Designing a nanobody against an Actinomycetota histidine phosphatase family protein

The target, a histidine phosphatase family protein or one domain of it: MVRHGEVYNPEKILYGRAPGFRLSDRGTRMAEAAGEYLSKLSAERPITHMVSSPLERAAQTAAAISQRLDLQFTTDERLLESQNIFAGRKLRRRDLFANAHRLYNPFRPSWDEAYASVAARMAEAVRSARQAAAGAAAVLVSHQLPIWIVRRHLSGLRLWHSPSRRQCALGSVTSFTFGSDEDSDGILTAIDYHVPAPDLVAAALVEDRAAGVMSARAKPVAR

The starting nanobody binder: QVQLQESGGGLVQPGGSLRLSCAASGSINENTVLGWYRQAPGKQRELVAAILTERAIKYADSVKGRFTISRDNAKNTVYLQMNSLKPEDTAVYYCTALSIVTEPEYWGQGTQVTVSS

Structure prediction before any mutation:
């Protein structure tokens, strides 16, 4: 699974599922680096199927990989980003204050239920892509939170977690390896994580932090 | 978790040089960006320099050509060599550590640099 590259977002808007958030030039280079990495992996296990979230930033990431692999992709709505009540707004201190009652949740089970929905749809997308690959490998392009949640789900871990602990950098590749045909149920045997363009990710992160030093560290939207 | 301790600050004349050091303790690795921020009195905190690798270095435009960031992975230490110092470089300098994979950001206590004629 591939997380989309850096988004062009000069106004620092929480984009969630909002349309119109395209890759930056650096985000395109992250996607190309992911495609190069996946081309090397394809030498050991052919990549024969490719599917993307329909959101533009994911589709642009998939397009760069598709060109490198010479492999067409389709879209799958199960790969969409999770919803956020601040999506499409510039995050301001006043907006956080005005919506504090919506952030209040006296019951932890509601967070678990939302993550359970993400886990269910992502797990179905993984199963479908694996079936379509027919014993070869598939590439799925998605977003930070869905990728991290399905990784936790497939690992048998609790879905609740600190967002600051997510291992899912921009343009990163999370690889799930499933068992042989004798295990036919597709038992997960390994998880690997790779950052194809660590220098580009570092540059994007440093620039984002430099711009955000004057503001609160808000991480309500998976990237 | 990461703990950061700065050293090397002080008073220097314009045109002089200082070398800041920051010793990191705890888990830093190849995916950890080390850097320096500064804050002058009455001004906002700004990036000075950041390093992941020798091929992944960023400087603020105001310090390019005068400041050099480096890291010694054997000592878990980041350095800022500051040459041709100007009065506008007067600030508290903070060491930072930031993972490209996760989001925990660590800050040192800061060290004062004063450039005065």
């Amino acid at each position: 699974m591939v997380r989309h590259g850096e988004v062009y977002n000069p106004e620092k808007i929480l984009y969630g599922r909002a349309p119109g958030f395209r890759l930056s030039d650096r985000g395109t280079r992250m996607a190309e680096a992911a495609g190069e990495y996946l081309s090397k992996l394809s030498a050991e296990r052919p990549i024969t199927h490719m599917v993307s979230s329909p959101l533009e930033r994911a589709a642009q990431t998939a397009a760069a990989i598709s060109q490198r692999l010479d492999l067409q992709f389709t879209t799958d709505e199960r790969l969409l980003e999770s919803q956020n009540i601040f999506a499409g707004r510039k995050l301001r201190r006043r907006d956080l204050f005005a919506n504090a009652h919506r952030l209040y949740n006296p019951f932890r089970p509601s967070w678990d239920e939302a993550y359970a929905s993400v886990a269910a749809r992502m797990a179905e997308a993984v199963r479908s892509a694996r079936q379509a690959a027919a014993g070869a490998a598939a590439v799925l392009v998605s977003h930070q939170l869905p990728i991290w949640i399905v990784r936790r789900h497939l690992s048998g871990l609790r879905l609740w977690h600190s967002p600051s602990r997510r291992q899912c950098a921009l343009g990163s590749v999370t690889s799930f390896t499933f068992g042989s045909d004798e295990d036919s149920d597709g038992i997960l045997t390994a998880i690997d994580y790779h950052v194809p363009a660590p220098d580009l990710v570092a540059a994007a992160l440093v620039e984002d932090r430099a711009a955000g030093v004057m503001s609160a560290r808000a991480k309500p939207v998976a990237r | 978790q990461v703990q950061l301790q700065e050293s090397g600050g002080g008073l220097v004349q314009p045109g002089g040089s200082l070398r800041l050091s920051c010793a990191a303790s705890g888990s830093i690795n190849e995916n950890t960006v080390l850097g320096w921020y500064r804050q002058a009195p009455g001004k906002q905190r700004e990036l000075v320099a950041a390093i992941l690798t020798e091929r992944a270095i960023k400087y603020a435009d105001s310090v390019k050509g005068r400041f050099t960031i480096s890291r010694d992975n054997a000592k878990n230490t980041v350095y800022l060599q500051m040459n041709s110092l100007k009065p506008e470089d007067t600030a508290v300098y903070y060491c930072t550590a930031l993972s490209i994979v996760t989001e925990p950001e660590y800050w040192g206590q800061g060290t004062q640099v004063t450039v005065s004629s």

The site combined a helical stretch of the target, from Pro198 to Ala210, with the neighbouring segment around Arg165 and Gln167 and the strand residue Tyr193. The binder's CDR1, CDR2 and framework lay against the helical stretch, while CDR3 spanned both regions. Residues are numbered sequentially along each chain, not by an antibody scheme. All complexes were modelled and all binding outcomes were predicted from them, with nothing measured. The starting design served as the first lead.

Carrying L98Y, the complex appeared less stable in the prediction than the starting one. Leu98 in CDR3 had rested against the target's Leu205 and Arg209. Tyrosine may have been too bulky there, but the candidate could not be placed reliably, so its contacts offered no explanation.

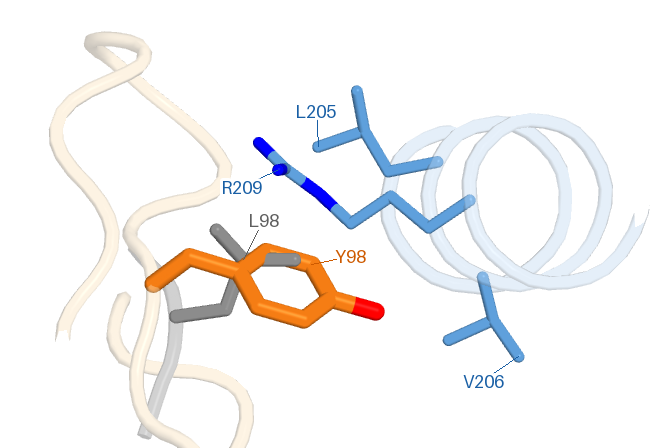
L98Y beside the target's Leu205, Val206 and Arg209, with the old side chain gray, the new one orange and target residues blue. Throughout, dashed lines are the polar contacts of just the one model drawn; the discussion ignores those that don't recur across predictions.

V101D was a probable improvement, and a large one. Like valine, the CDR3 aspartate lay against the target's Gln167 and Tyr193, but it added a hydrogen bond to Tyr193 and a backbone-to-backbone bond with Cys168. A small polar residue seemed to suit this spot by satisfying the tyrosine and helping the main chains pair. The candidate became the current lead.

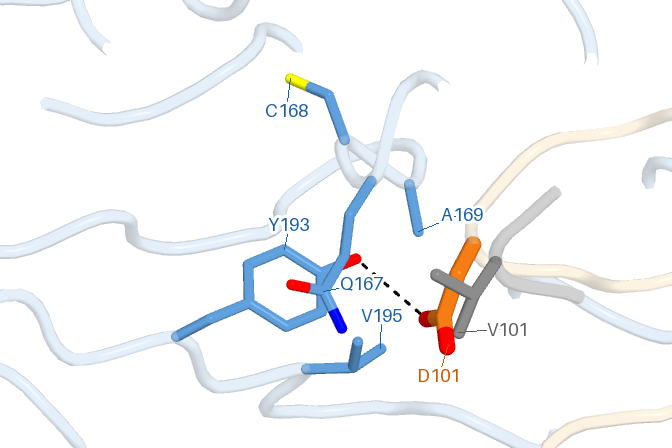
V101D with the target's Gln167, Cys168, Ala169 and Tyr193.

Predicted affinity after L98I was sharply reduced. Isoleucine still touched the target's Leu205 and Arg209, but the binder's Glu103 lost its salt bridge with Arg3 and its backbone hydrogen bond to Arg209. Branching closer to the main chain may have disturbed how CDR3 sat.

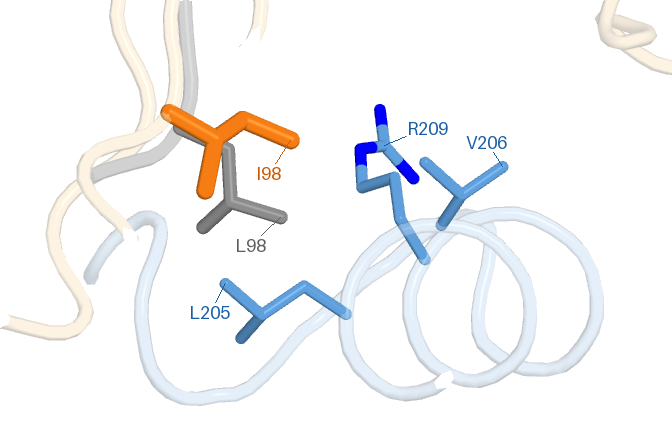
L98I with the target's Leu205, Val206 and Arg209.

After L52Y+L98G+E103D, the binder showed a large predicted loss in affinity. These mutations enlarged a CDR2 residue facing the target's Pro198 and Ala202, removed the side chain against Leu205, and shortened the acid that reached Arg3. No dependable pose emerged, and the blame could not be divided.

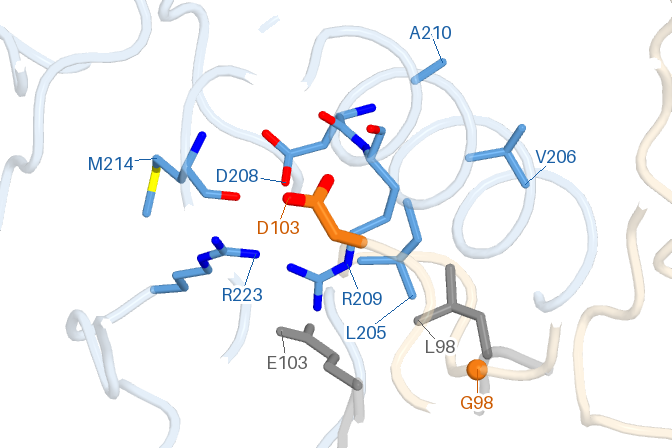
E103D and L98G, with the candidate laid onto the earlier design's pose, near the target's Leu205, Arg209 and Arg223.

With E103W, the modelled complex appeared less stable than the current lead. Glutamate had paired with the target's Arg3 and contacted Leu205 and Arg209, whereas tryptophan only grazed Ser164 and Arg223. The binder's Ile100 picked up Val195, but Asp101 lost its backbone bond with Cys168. An acid probably suited these basic surroundings better than a large ring.

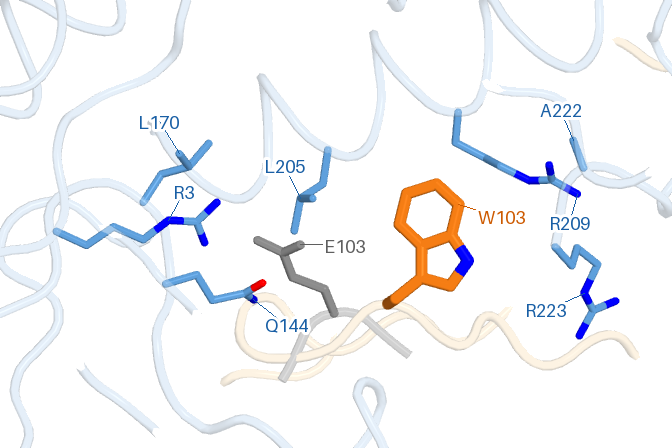
E103W with the target's Arg3, Leu205, Arg209 and Arg223.

A56W was a probable improvement. The CDR2 alanine had reached only the target's Asp199. Tryptophan also covered Ala202, Ala203 and Val206 and hydrogen-bonded to the Asp199 backbone, while the binder's Leu47, Ala50 and Leu52 gave up some packing. The small target alanines likely left room for a broad ring to lie on the helix. This candidate, which kept V101D, became the current lead.

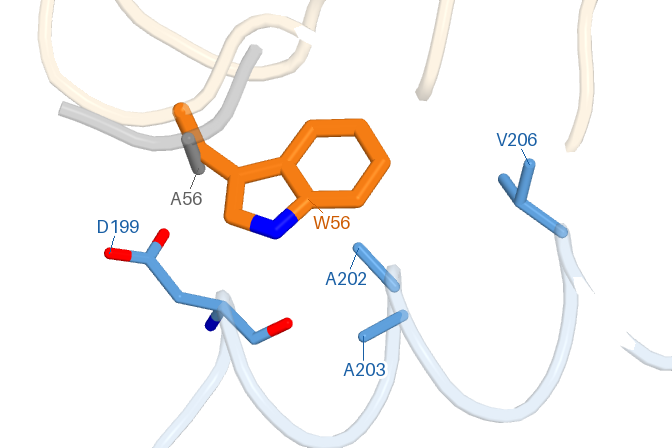
A56W with the target's Asp199, Ala202, Ala203 and Val206.

Computed affinity was reduced when L98I was tried on this new lead. Packing against the target's Leu205 and Arg209 persisted, although the binder's Trp56 lost its hydrogen bond to Asp199. The local contacts did little to explain the decline.

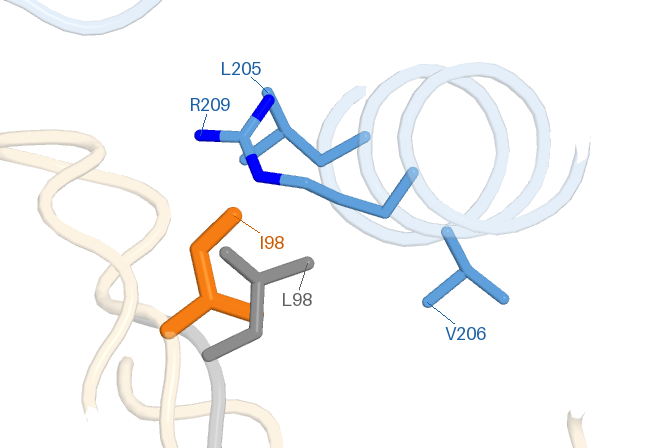
L98I beside the target's Leu205, Val206 and Arg209.

After E54P+T102N+P104D, the binder showed a predicted gain in affinity. Position 54 in CDR2 had no lasting target contact before or after. In CDR3, Thr102 had lain along the target's Arg165, Arg166 and Gln167, whereas Asn102 hydrogen-bonded to the backbones of Ser164 and Arg166 and, through its own backbone, to Arg223. Pro104 had only brushed Ser164, while Asp104 packed against it and formed salt bridges with Lys219 and Arg223. Asp101 lost contact with Gln167. The new polar pairings plausibly helped, but no single mutation could be credited. All three passed into the current lead.

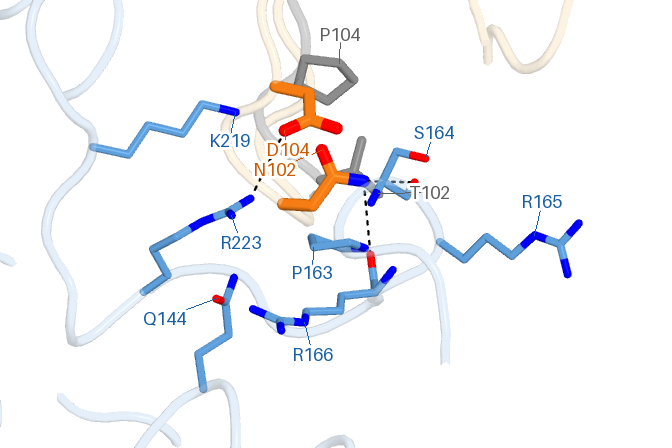
T102N and P104D with the target's Ser164, Arg166, Lys219 and Arg223.

Carrying E105D, the modelled complex appeared about as stable as the current lead, which was retained. The shorter CDR3 acid kept its salt bridge with the target's Arg209 but no longer packed against it. The binder's Tyr37, Thr96 and Trp107 gained contacts with that arginine, perhaps compensating, while Glu103 lost its backbone bond to it.

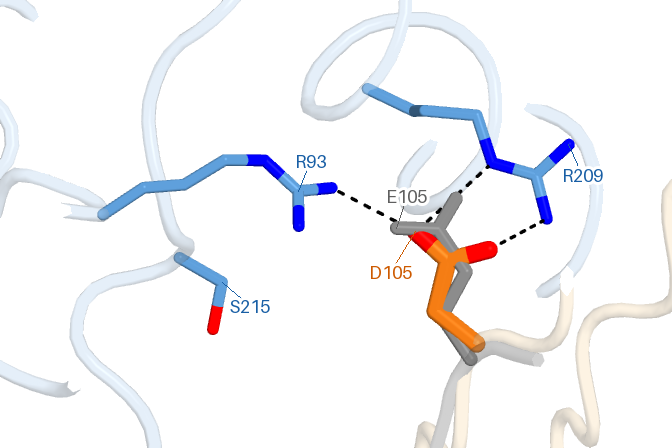
E105D with the target's Arg93, Arg209 and Ser215.

L98I+I100V+E105N was a probable impairment. Ile98 traded the target's Arg209 for Val206, the smaller Val100 no longer reached Leu205, and neutral Asn105 made a hydrogen bond to Arg209 in place of the salt bridge. The binder's Tyr37 gained helix contacts, but Asp101 lost its bond to Tyr193. Since L98I had been unfavourable alone, the other mutations could not be judged.

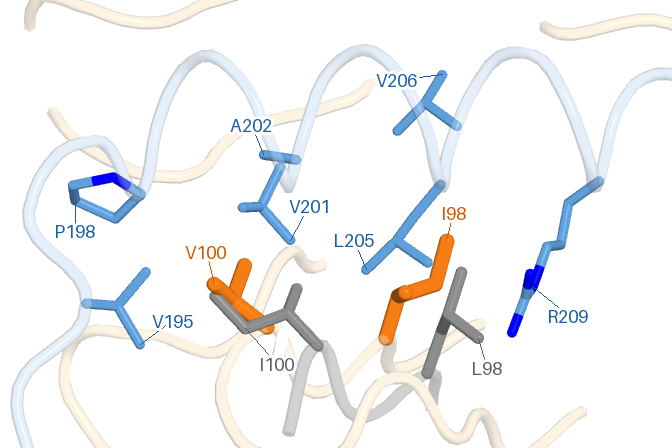
I100V and L98I with the target's Pro198, Val201, Leu205, Val206 and Arg209.

Predicted affinity after D101F was reduced. Aspartate had by now paired its backbone with the target's Cys168 and Ala169 and hydrogen-bonded to Tyr193. Phenylalanine packed against Tyr193 and Val195 and bonded to the tyrosine through its backbone, but the main-chain pairing disappeared and the binder shifted. Contacts at its positions 52, 100 and 102 also thinned, suggesting that the ring displaced a well-seated loop.

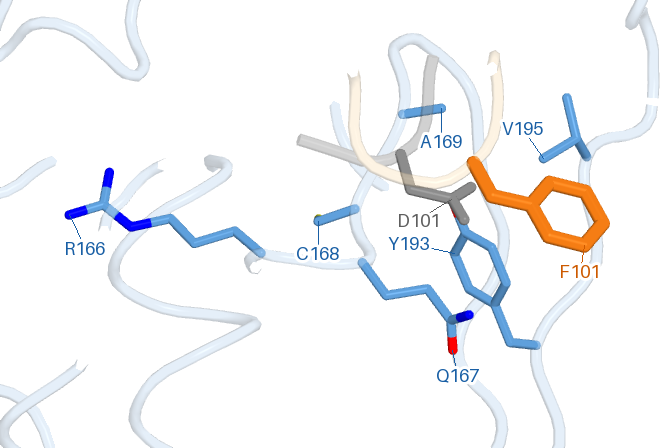
D101F with the target's Cys168, Ala169, Tyr193 and Val195.

After D104G, the binder was expected roughly to match the current lead in affinity, and the mutation was not kept. Glycine gave up the contact with the target's Ser164 and the salt bridges with Lys219 and Arg223. Elsewhere, the binder's Gln1 bonded to Ser164 and Lys58 paired with Glu207. Either these compensated, or the Asp104 salt bridges had contributed little.

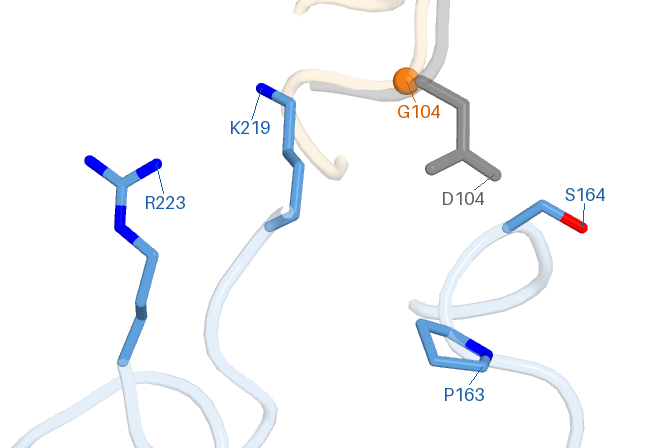
D104G with the target's Ser164, Lys219 and Arg223.

With L98Y, now on the current lead, the complex was predicted to be less stable. Tyrosine kept the target's Arg209 but lost Leu205, consistent with leucine fitting this nonpolar contact better than a long ring with a polar tip.

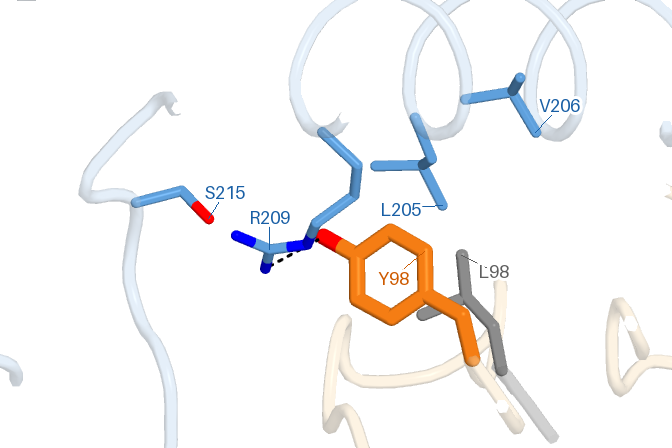
L98Y with the target's Leu205, Val206, Arg209 and Ser215.

W56F probably made no real difference to binding, and tryptophan stayed. Phenylalanine covered the same target residues, Asp199, Ala202, Ala203 and Val206, without the hydrogen bond, and the binder's Leu52 regained Ala202. Aromatic coverage therefore seemed more important than that bond.

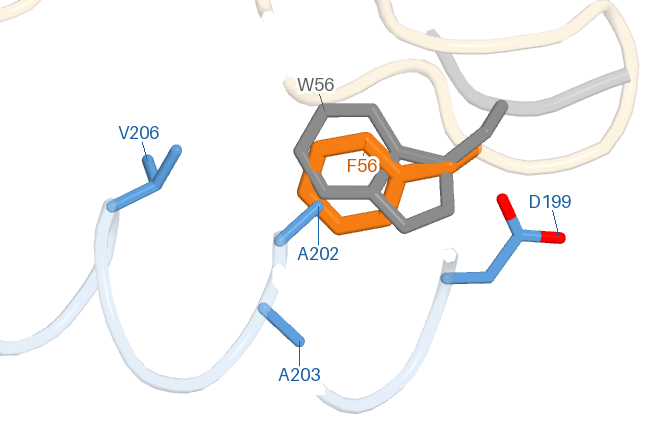
W56F with the target's Asp199, Ala202, Ala203 and Val206.

Computed affinity after D101N was essentially unchanged, and the lead stood. Asparagine preserved the backbone pairing with the target's Cys168 and Ala169 and the hydrogen bond to Tyr193. Set beside valine and phenylalanine, this suggested that compact shape and hydrogen bonding mattered here more than charge.

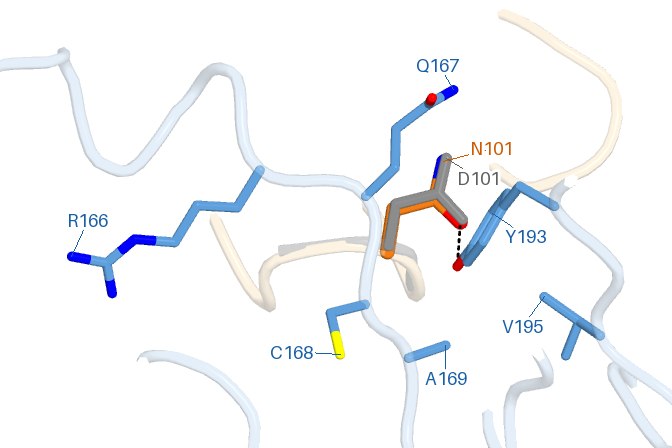
D101N with the target's Cys168, Ala169 and Tyr193.

After L52Y+W56R+L98Y, the binder showed a large predicted loss in affinity. Tyr52 extended from the target's Pro198 to Asp199 and Ala202, and Tyr98 retained Leu205 and Arg209. Arg56 formed a salt bridge with Asp199 but left Ala202, Ala203 and Val206. Losing the aromatic cover may have added to the known cost of L98Y, though the effects were not separated.

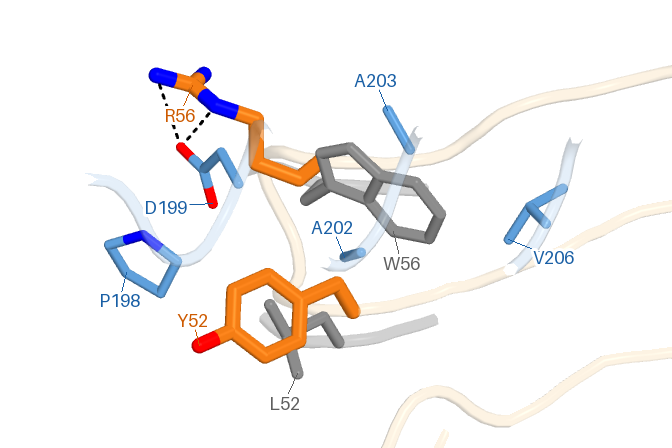
W56R and L52Y with the target's Pro198, Asp199, Ala202, Ala203 and Val206.

Carrying L52N, the modelled complex appeared about as stable as the current lead, which remained in place. Leucine had packed against the target's Pro198, whereas asparagine hydrogen-bonded to its backbone and to Asp199 and touched Ala202. The binder's Thr53 also engaged Asp199, while Trp56 lost its bond there. Polar contacts seemed to replace nonpolar ones at little net cost.

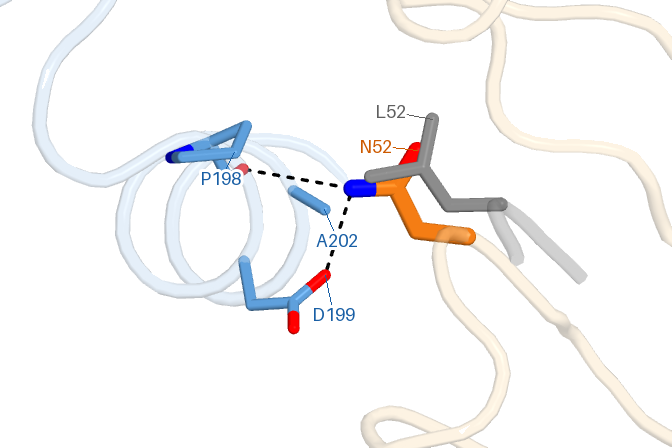
L52N with the target's Pro198, Asp199 and Ala202.

I100R was a probable impairment. Isoleucine in CDR3 had nestled among the target's Pro198, Val201, Ala202 and Leu205. Arginine lost Ala202 and found no salt bridge, so its charge was likely a poor match for this nonpolar patch. The binder's Tyr37 gained contacts, but Leu52 left Pro198 and Trp56 lost its hydrogen bond.

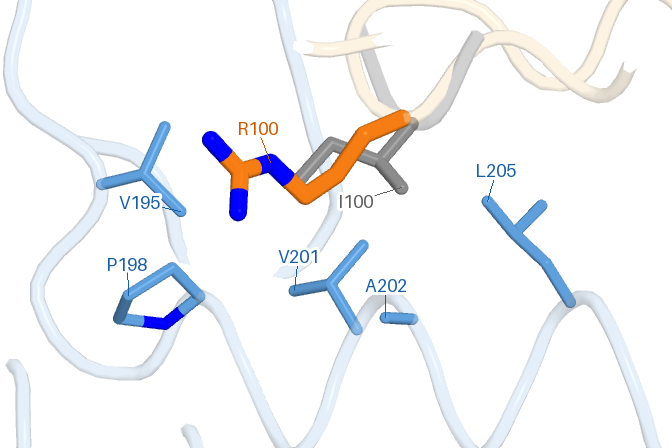
I100R with the target's Pro198, Val201, Ala202 and Leu205.

The best design carried E54P+A56W+V101D+T102N+P104D, had a confidently modelled interface, and was predicted to bind far better than the start.

Its sequence: QVQLQESGGGLVQPGGSLRLSCAASGSINENTVLGWYRQAPGKQRELVAAILTPRWIKYADSVKGRFTISRDNAKNTVYLQMNSLKPEDTAVYYCTALSIDNEDEYWGQGTQVTVSS

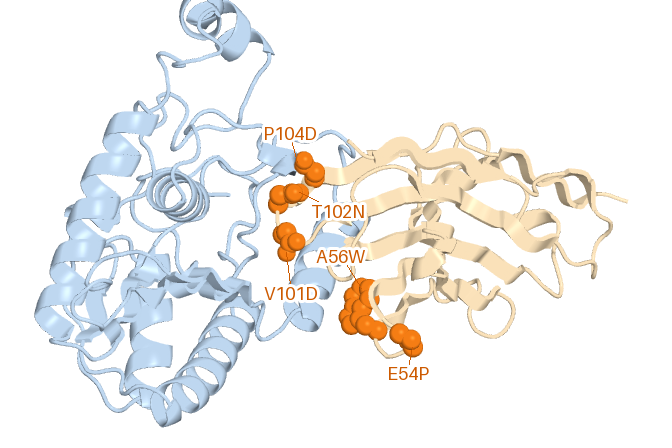
The whole final complex, with the target pale blue, the binder pale orange and side chains that differ from the start as orange spheres.

Overall, the predictions favoured nonpolar cover on the target helix: an aromatic residue at binder position 56 over Ala202, Ala203 and Val206, leucine at 98 against Leu205 and Arg209, and isoleucine at 100 in the patch around Val201. Beside the helix they favoured a polar CDR3, with aspartate or asparagine at 101 to engage Cys168, Ala169 and Tyr193, and glutamate at 103 facing Arg3. Asn102 bonded to the target backbone, though it was never tested alone. There was latitude for either acid at 105, leucine or asparagine at 52, and aspartate or glycine at 104. The predictions argued against tyrosine or isoleucine at 98, arginine at 100, valine or phenylalanine at 101, and tryptophan at 103.